Fitting a small helical binder to dihydrofolate reductase

This site on dihydrofolate reductase is a stretch of beta strands bordered by loops and a short piece of helix, where greasy side chains lie among polar groups and arginines. A binder has to cover the nonpolar surface while paying for any polar group it takes away from water. Our starting point is a 68-residue minibinder that meets the site mainly with its first and third helices. The structures here are modeled, so every effect on binding is a prediction and none is a measurement.

Target sequence: MKMIAAVGRNYEIGRGNELPWRCPSELKLFRELTTNATVVMGRKTMESLKRPLPERHNVVLTRSSGFMPNGFYPATMDDVMQLDSPVWVIGGAQIYSLFLPHVEELWLSHMGVDVPDSDAHFPRQMMRNLGFFPVLTAHTQRVTEDEPGFQQIVYRRW

Starting binder: RPDDRDFTDAFFAFFDVYIRYSIKNGGPLGSNSKFREELKDVARRFGIDDDFVEAFLEQVKNLDFRFR

The first variant carries T8D and D9N in the binder's first helix, where T8 rests on target R128 and D9 grazes target Q125 and R128. Computed binding goes up, and this becomes the current lead. Neither new residue holds a steady contact, but binder Y18 now hydrogen bonds to target T137 and Q151, so the benefit may come from the helix settling differently.

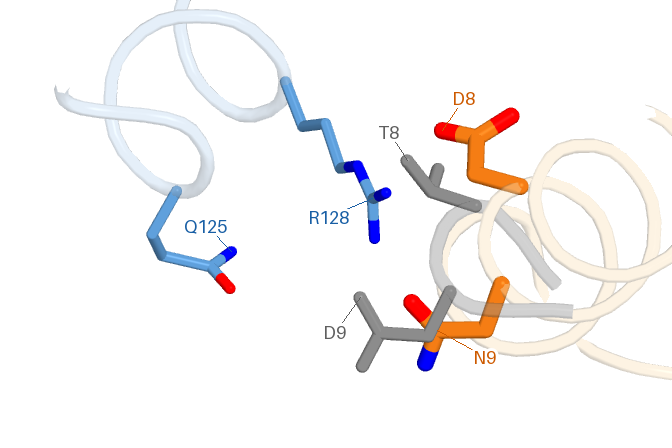
T8D and D9N near target Q125 and R128, with old side chains gray, new ones orange and target residues blue. In every panel, a dashed line is a polar contact in that particular model; the text follows the consensus of the predictions, so the two can differ.

Next come I19M and D64L. I19 lies against target H110, and D64, in the loop after the third helix, against target T137. The variant is far less likely to bind, by the model. No reliable bound arrangement emerges, so contacts cannot tell us why.

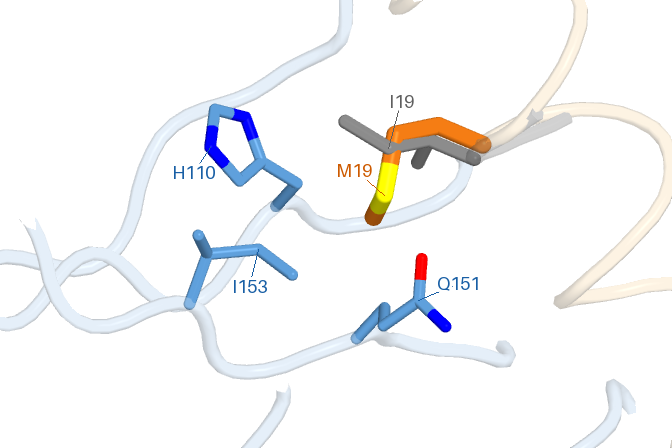
I19M, overlaid on the earlier design's pose, with target H110, Q151 and I153.

S22G and D64S alter a serine that hydrogen bonds to target Q151 and the aspartate on target T137. Computed binding drops sharply. Both new residues only skim the target, and binder Y18 loses Q151 too. Glycine has no hydroxyl and favors helices poorly, either of which could contribute.

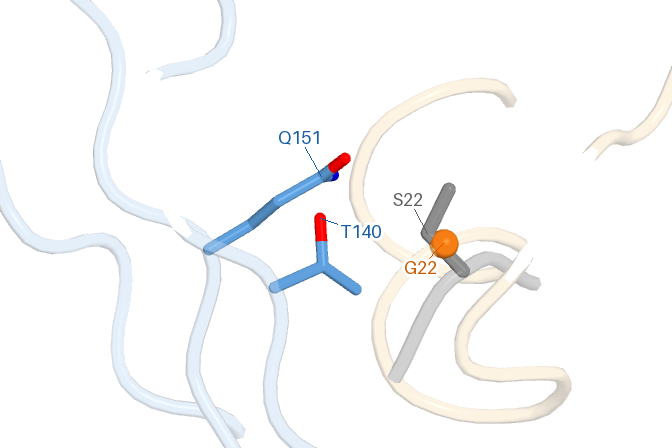
S22G beside target T140 and Q151.

F12E and K24E replace a ring packed on target R128 and P134 and a lysine just reaching target R142. The pair is expected to hurt. E12 forms salt bridges with target R124 and R128, while E24 brushes target R9. Exposed ion pairs probably repay too little of the lost aromatic packing.

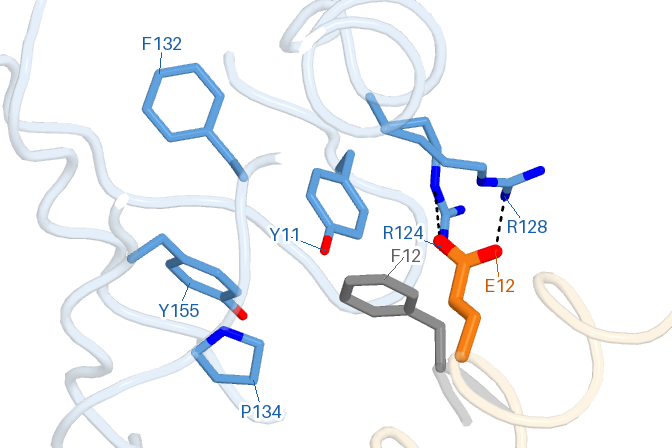
F12E among target R124, R128, F132, P134 and Y155.

K61A and L63I both fall in the third helix. K61 has no lasting contact, whereas L63 lies along target P134 through T137 and shares a backbone hydrogen bond with T137. Computed binding is about unchanged, and the lead stays. I63 keeps that bond and still covers target V135 and L136, apparently enough.

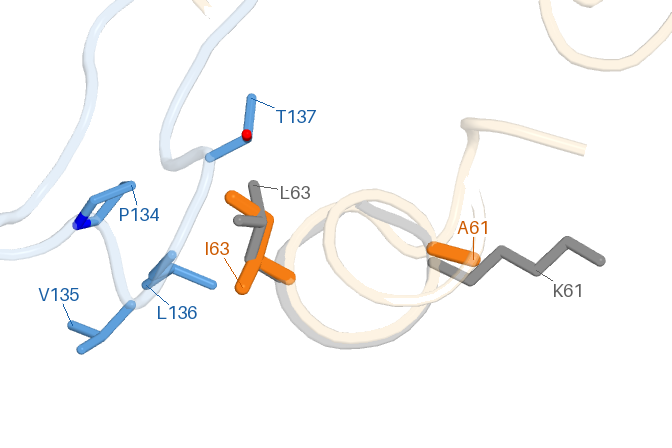
L63I and K61A, with target P134, V135, L136 and T137.

G26E and L63Y change a loop glycine grazing target R142 and that same leucine. This variant is predicted to bind much more weakly. E26 leans on R142 and Y63 keeps the backbone bond, but binder Y18 and D64 both lose target T137. The larger ring may be displacing its neighbors.

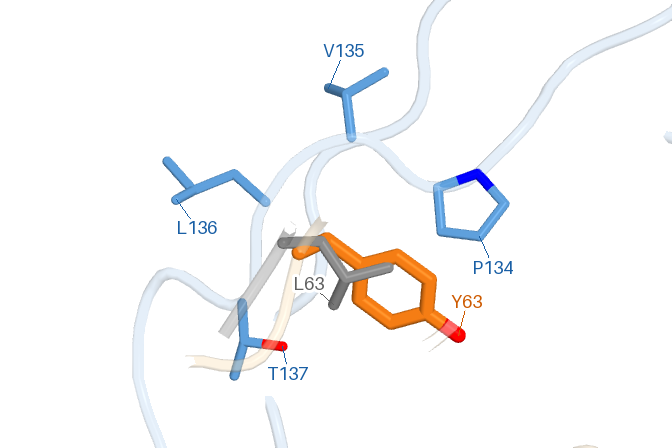
L63Y along target P134 through T137.

F12L and I19M take away the ring on target R128 and P134 and the isoleucine on target H110. Computed binding falls a long way, and the model finds no convincing placement. Both variants containing M19 behave like this, which makes it suspect without isolating it.

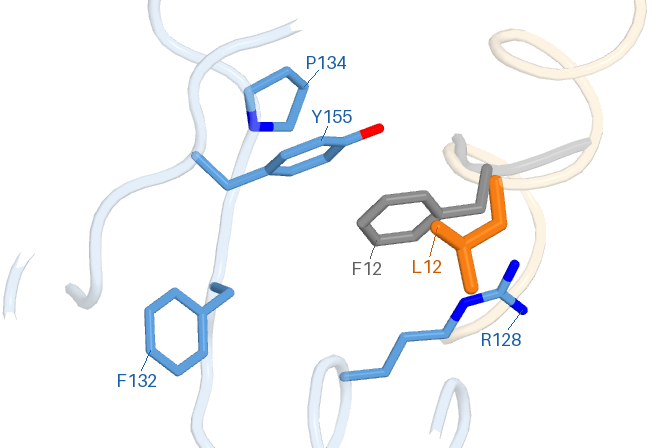
F12L, overlaid on the earlier design's pose, with target R128, F132, P134 and Y155.

F12W and L63I revisit the ring on target R128 and P134 and the leucine along the target's strand. The variant is predicted to bind more tightly and takes over as the current lead. W12 keeps both partners and adds target Y155, which binder F15 also touches, while I63 preserves the backbone bond. Since L63I made little difference alongside K61A, the broader indole is the likelier source of the gain.

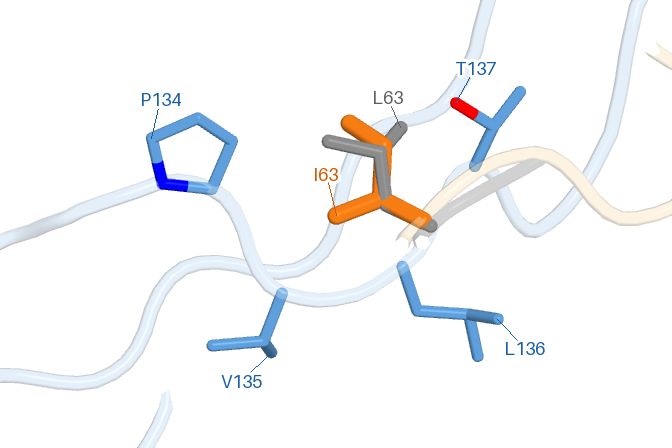
L63I against target P134, V135, L136 and T137.

F15Y and G26D act on a ring seated against target P134, I153 and Y155 and on the glycine near target R142. Predicted binding holds about level, so neither is kept. D26 gains a salt bridge to R142, while Y15 retains only P134. A gain and a loss may be cancelling.

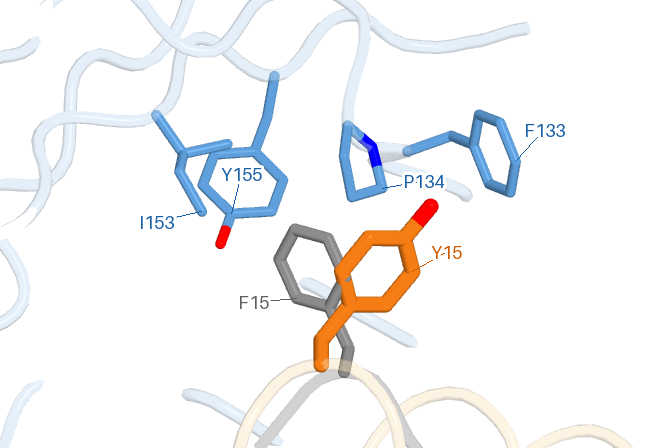
F15Y with target F133, P134, I153 and Y155.

S22L and N25I replace the serine bonded to target Q151 and an asparagine whose backbone bonds to target R142. They are expected to hurt badly. The modeled complex is too uncertain to read, though leucine could not supply the serine's hydrogen bond.

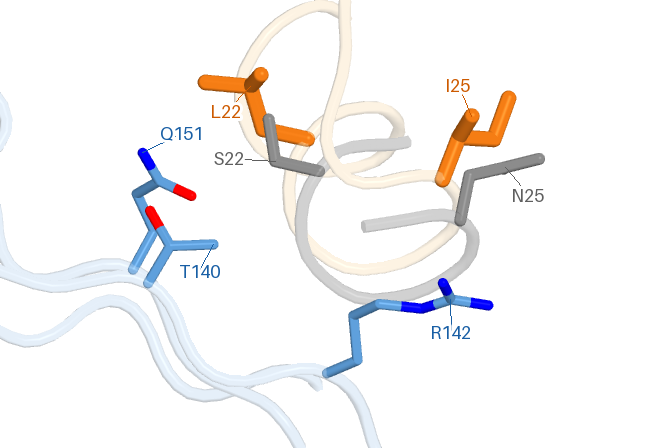
S22L and N25I near target T140, R142 and Q151.

With F15I and D64R, the residues removed are the ring on target P134, I153 and Y155 and the aspartate on target T137. Computed binding goes down. Both replacements make only glancing contact, and binder I63 loses its backbone bond to T137, suggesting that both helices sit less snugly.

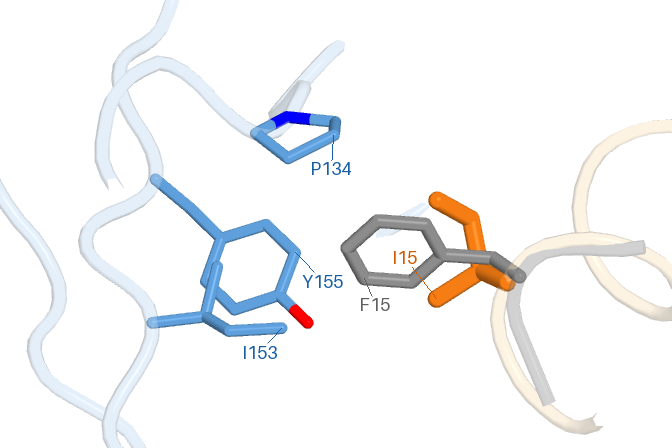
F15I facing target P134, I153 and Y155.

W12Y and I23Q change the indole on target R128, P134 and Y155 and an isoleucine against target G112, G149 and F150. By the model, binding becomes much less likely. Y12 and Q23 hydrogen bond to the backbone of target F132 and H110 respectively, but packing on P134, Y155 and G112 disappears. The new polar bonds seem a poor trade for it.

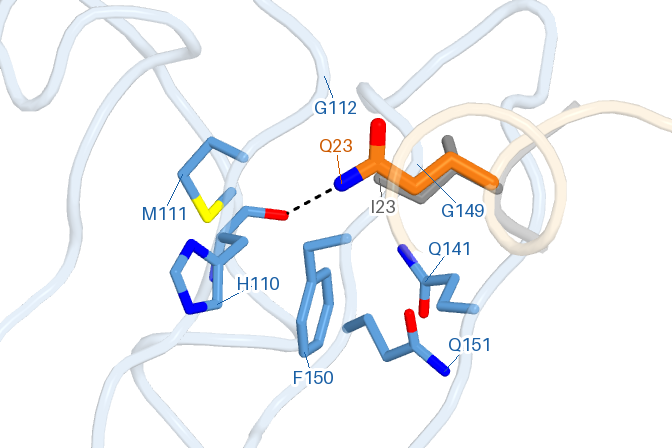
I23Q with target H110, G112, G149 and F150.

F15L and S33P alter the ring on target P134, I153 and Y155 and a second-helix serine with no steady target contact. Computed binding rises, making this the current lead. L15 keeps P134 and Y155, binder I19 picks up I153, and binder N25 loses its backbone bond to target R142. Leucine may fit better than the ring and suit a helix better than isoleucine, or P33, still off the interface, may stiffen the fold.

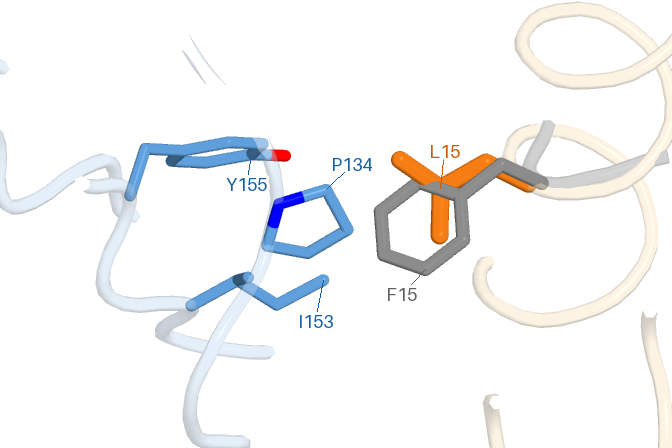
F15L beside target P134, I153 and Y155.

S22D and N25F replace the serine on target Q151 and the asparagine now just brushing target R142. Much weaker binding is predicted. Yet D22 still bonds to Q151, and the F25 backbone bonds to R142. The contacts don't explain the loss, though partly burying a carboxylate could be costly.

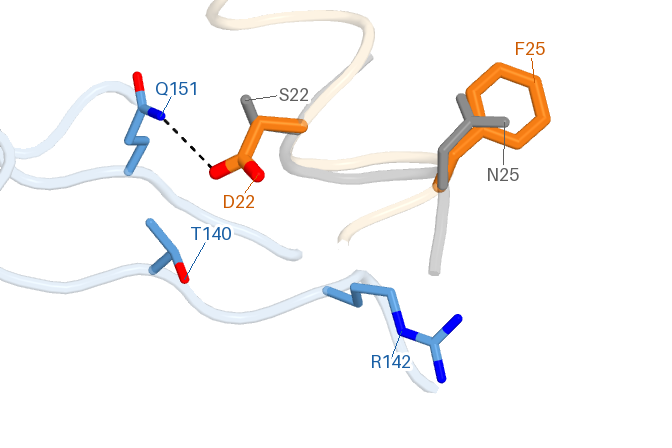
S22D and N25F with target T140, R142 and Q151.

I19F and N25R involve the isoleucine on target H110 and I153 and the same asparagine near target R142. Computed binding goes down steeply. F19 keeps its partners and R25 hardly reaches R142, but binder L15 loses target Y155. Perhaps the ring props the helix away from the sheet.

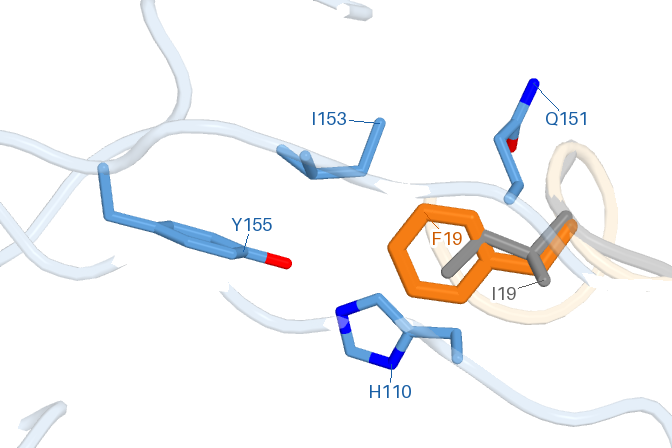
I19F among target H110, Q151, I153 and Y155.

Y18E and I63L change the tyrosine bonded to target T137 and Q151 and the isoleucine along the target's strand. The result is far less likely to bind, by the model. L63 reproduces the isoleucine's contacts, whereas E18 keeps only a bond to Q151. Leucine served at 63 in earlier leads, so losing the tyrosine is the probable cause.

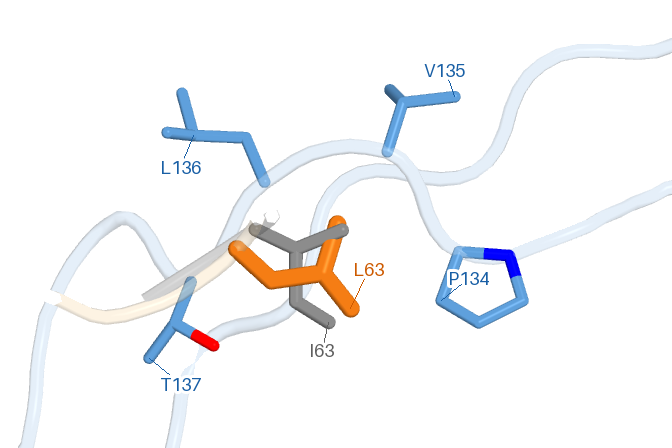
I63L along target P134, V135, L136 and T137.

K24R and I63M swap a lysine lying near the like charge of target R9 and the isoleucine on target P134 through L136. Computed binding hardly moves, and the lead stands. R24 grazes target R142, while M63 keeps the backbone bond and adds target I153. Position 63 seems to accept several aliphatic shapes.

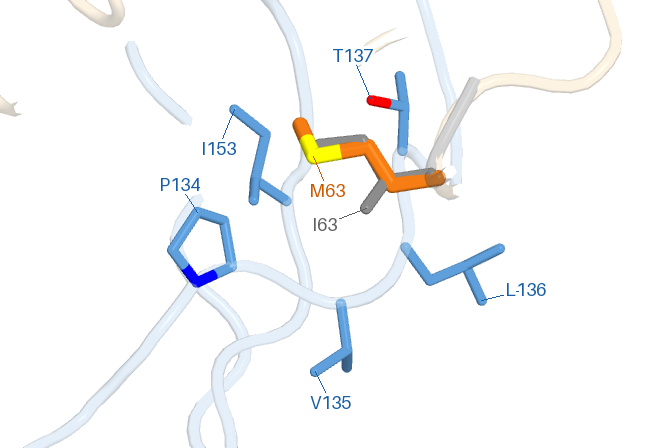
I63M with target P134 through T137 and I153.

K24E and Q59K alter that lysine near target R9 and a glutamine skimming target P134. No real change in binding is predicted, and neither is carried forward. E24 turns repulsion into a salt bridge with R9, and K59 makes no steady contact. Water probably screens this charge pair.

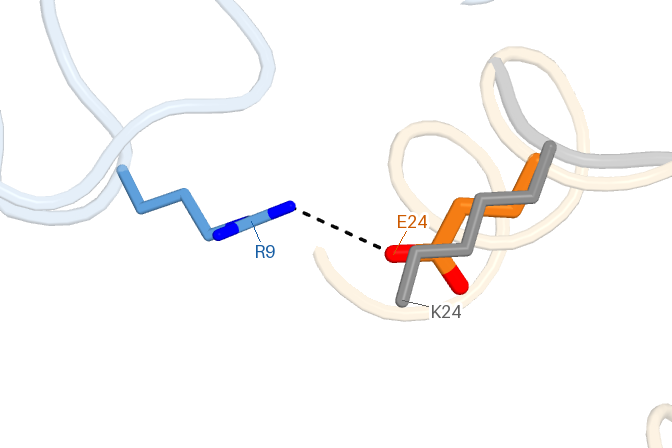
K24E next to target R9.

Y18W and D64N replace the tyrosine bonded to target T137 and Q151 and the aspartate on T137. The expected harm to binding is large. W18 rests on Q151 without either hydrogen bond, binder S22 loses Q151, and N64 only grazes T137. The polar network seems to need the tyrosine's hydroxyl, though D64N may share the blame.

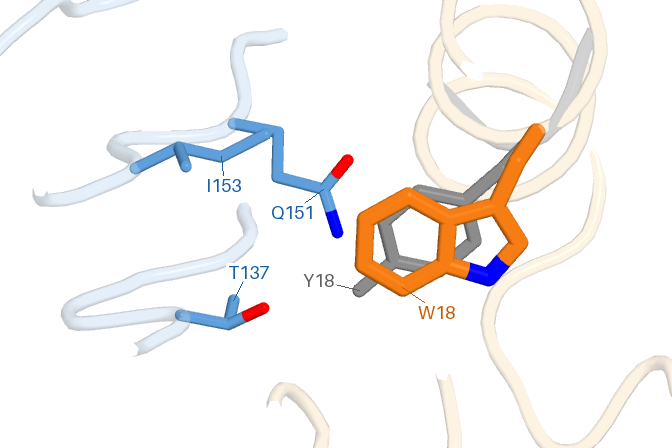
Y18W with target T137, Q151 and I153.

The best design overall is the lead that came from F15L and S33P, which also carries T8D, D9N, F12W and L63I. It is predicted to bind far more tightly than the starting binder, with a confidently modeled interface.

Final binder: RPDDRDFDNAFWAFLDVYIRYSIKNGGPLGSNPKFREELKDVARRFGIDDDFVEAFLEQVKNIDFRFR

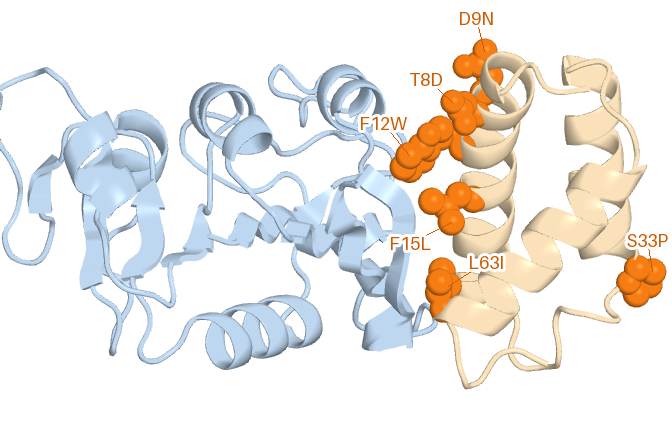
The whole final complex, with the target pale blue, the binder pale orange and side chains that differ from the start as orange spheres.

Because mutations came in pairs, preferences at single positions remain inferences. The predictions favor a nonpolar face on the binder's first helix: F11 on target P134, tryptophan at 12 over target M127, R128 and Y155, leucine at 15 on P134 and Y155, and isoleucines at 19 and 23 on target H110 and I153 and target G149 and F150 respectively. Beside it they favor tyrosine at 18 and serine at 22, whose hydroxyls suit target Q151 and, for the tyrosine, T137. Position 63 does well with an aliphatic side chain and a backbone bond to target T137, followed by aspartate at 64.

The modeled results argue against replacing Y18, I19, S22 or D64, putting tyrosine at 63, or trading packing at 12 and 23 for polar contacts. Variants that add salt bridges to the target's surrounding arginines show no predicted gain.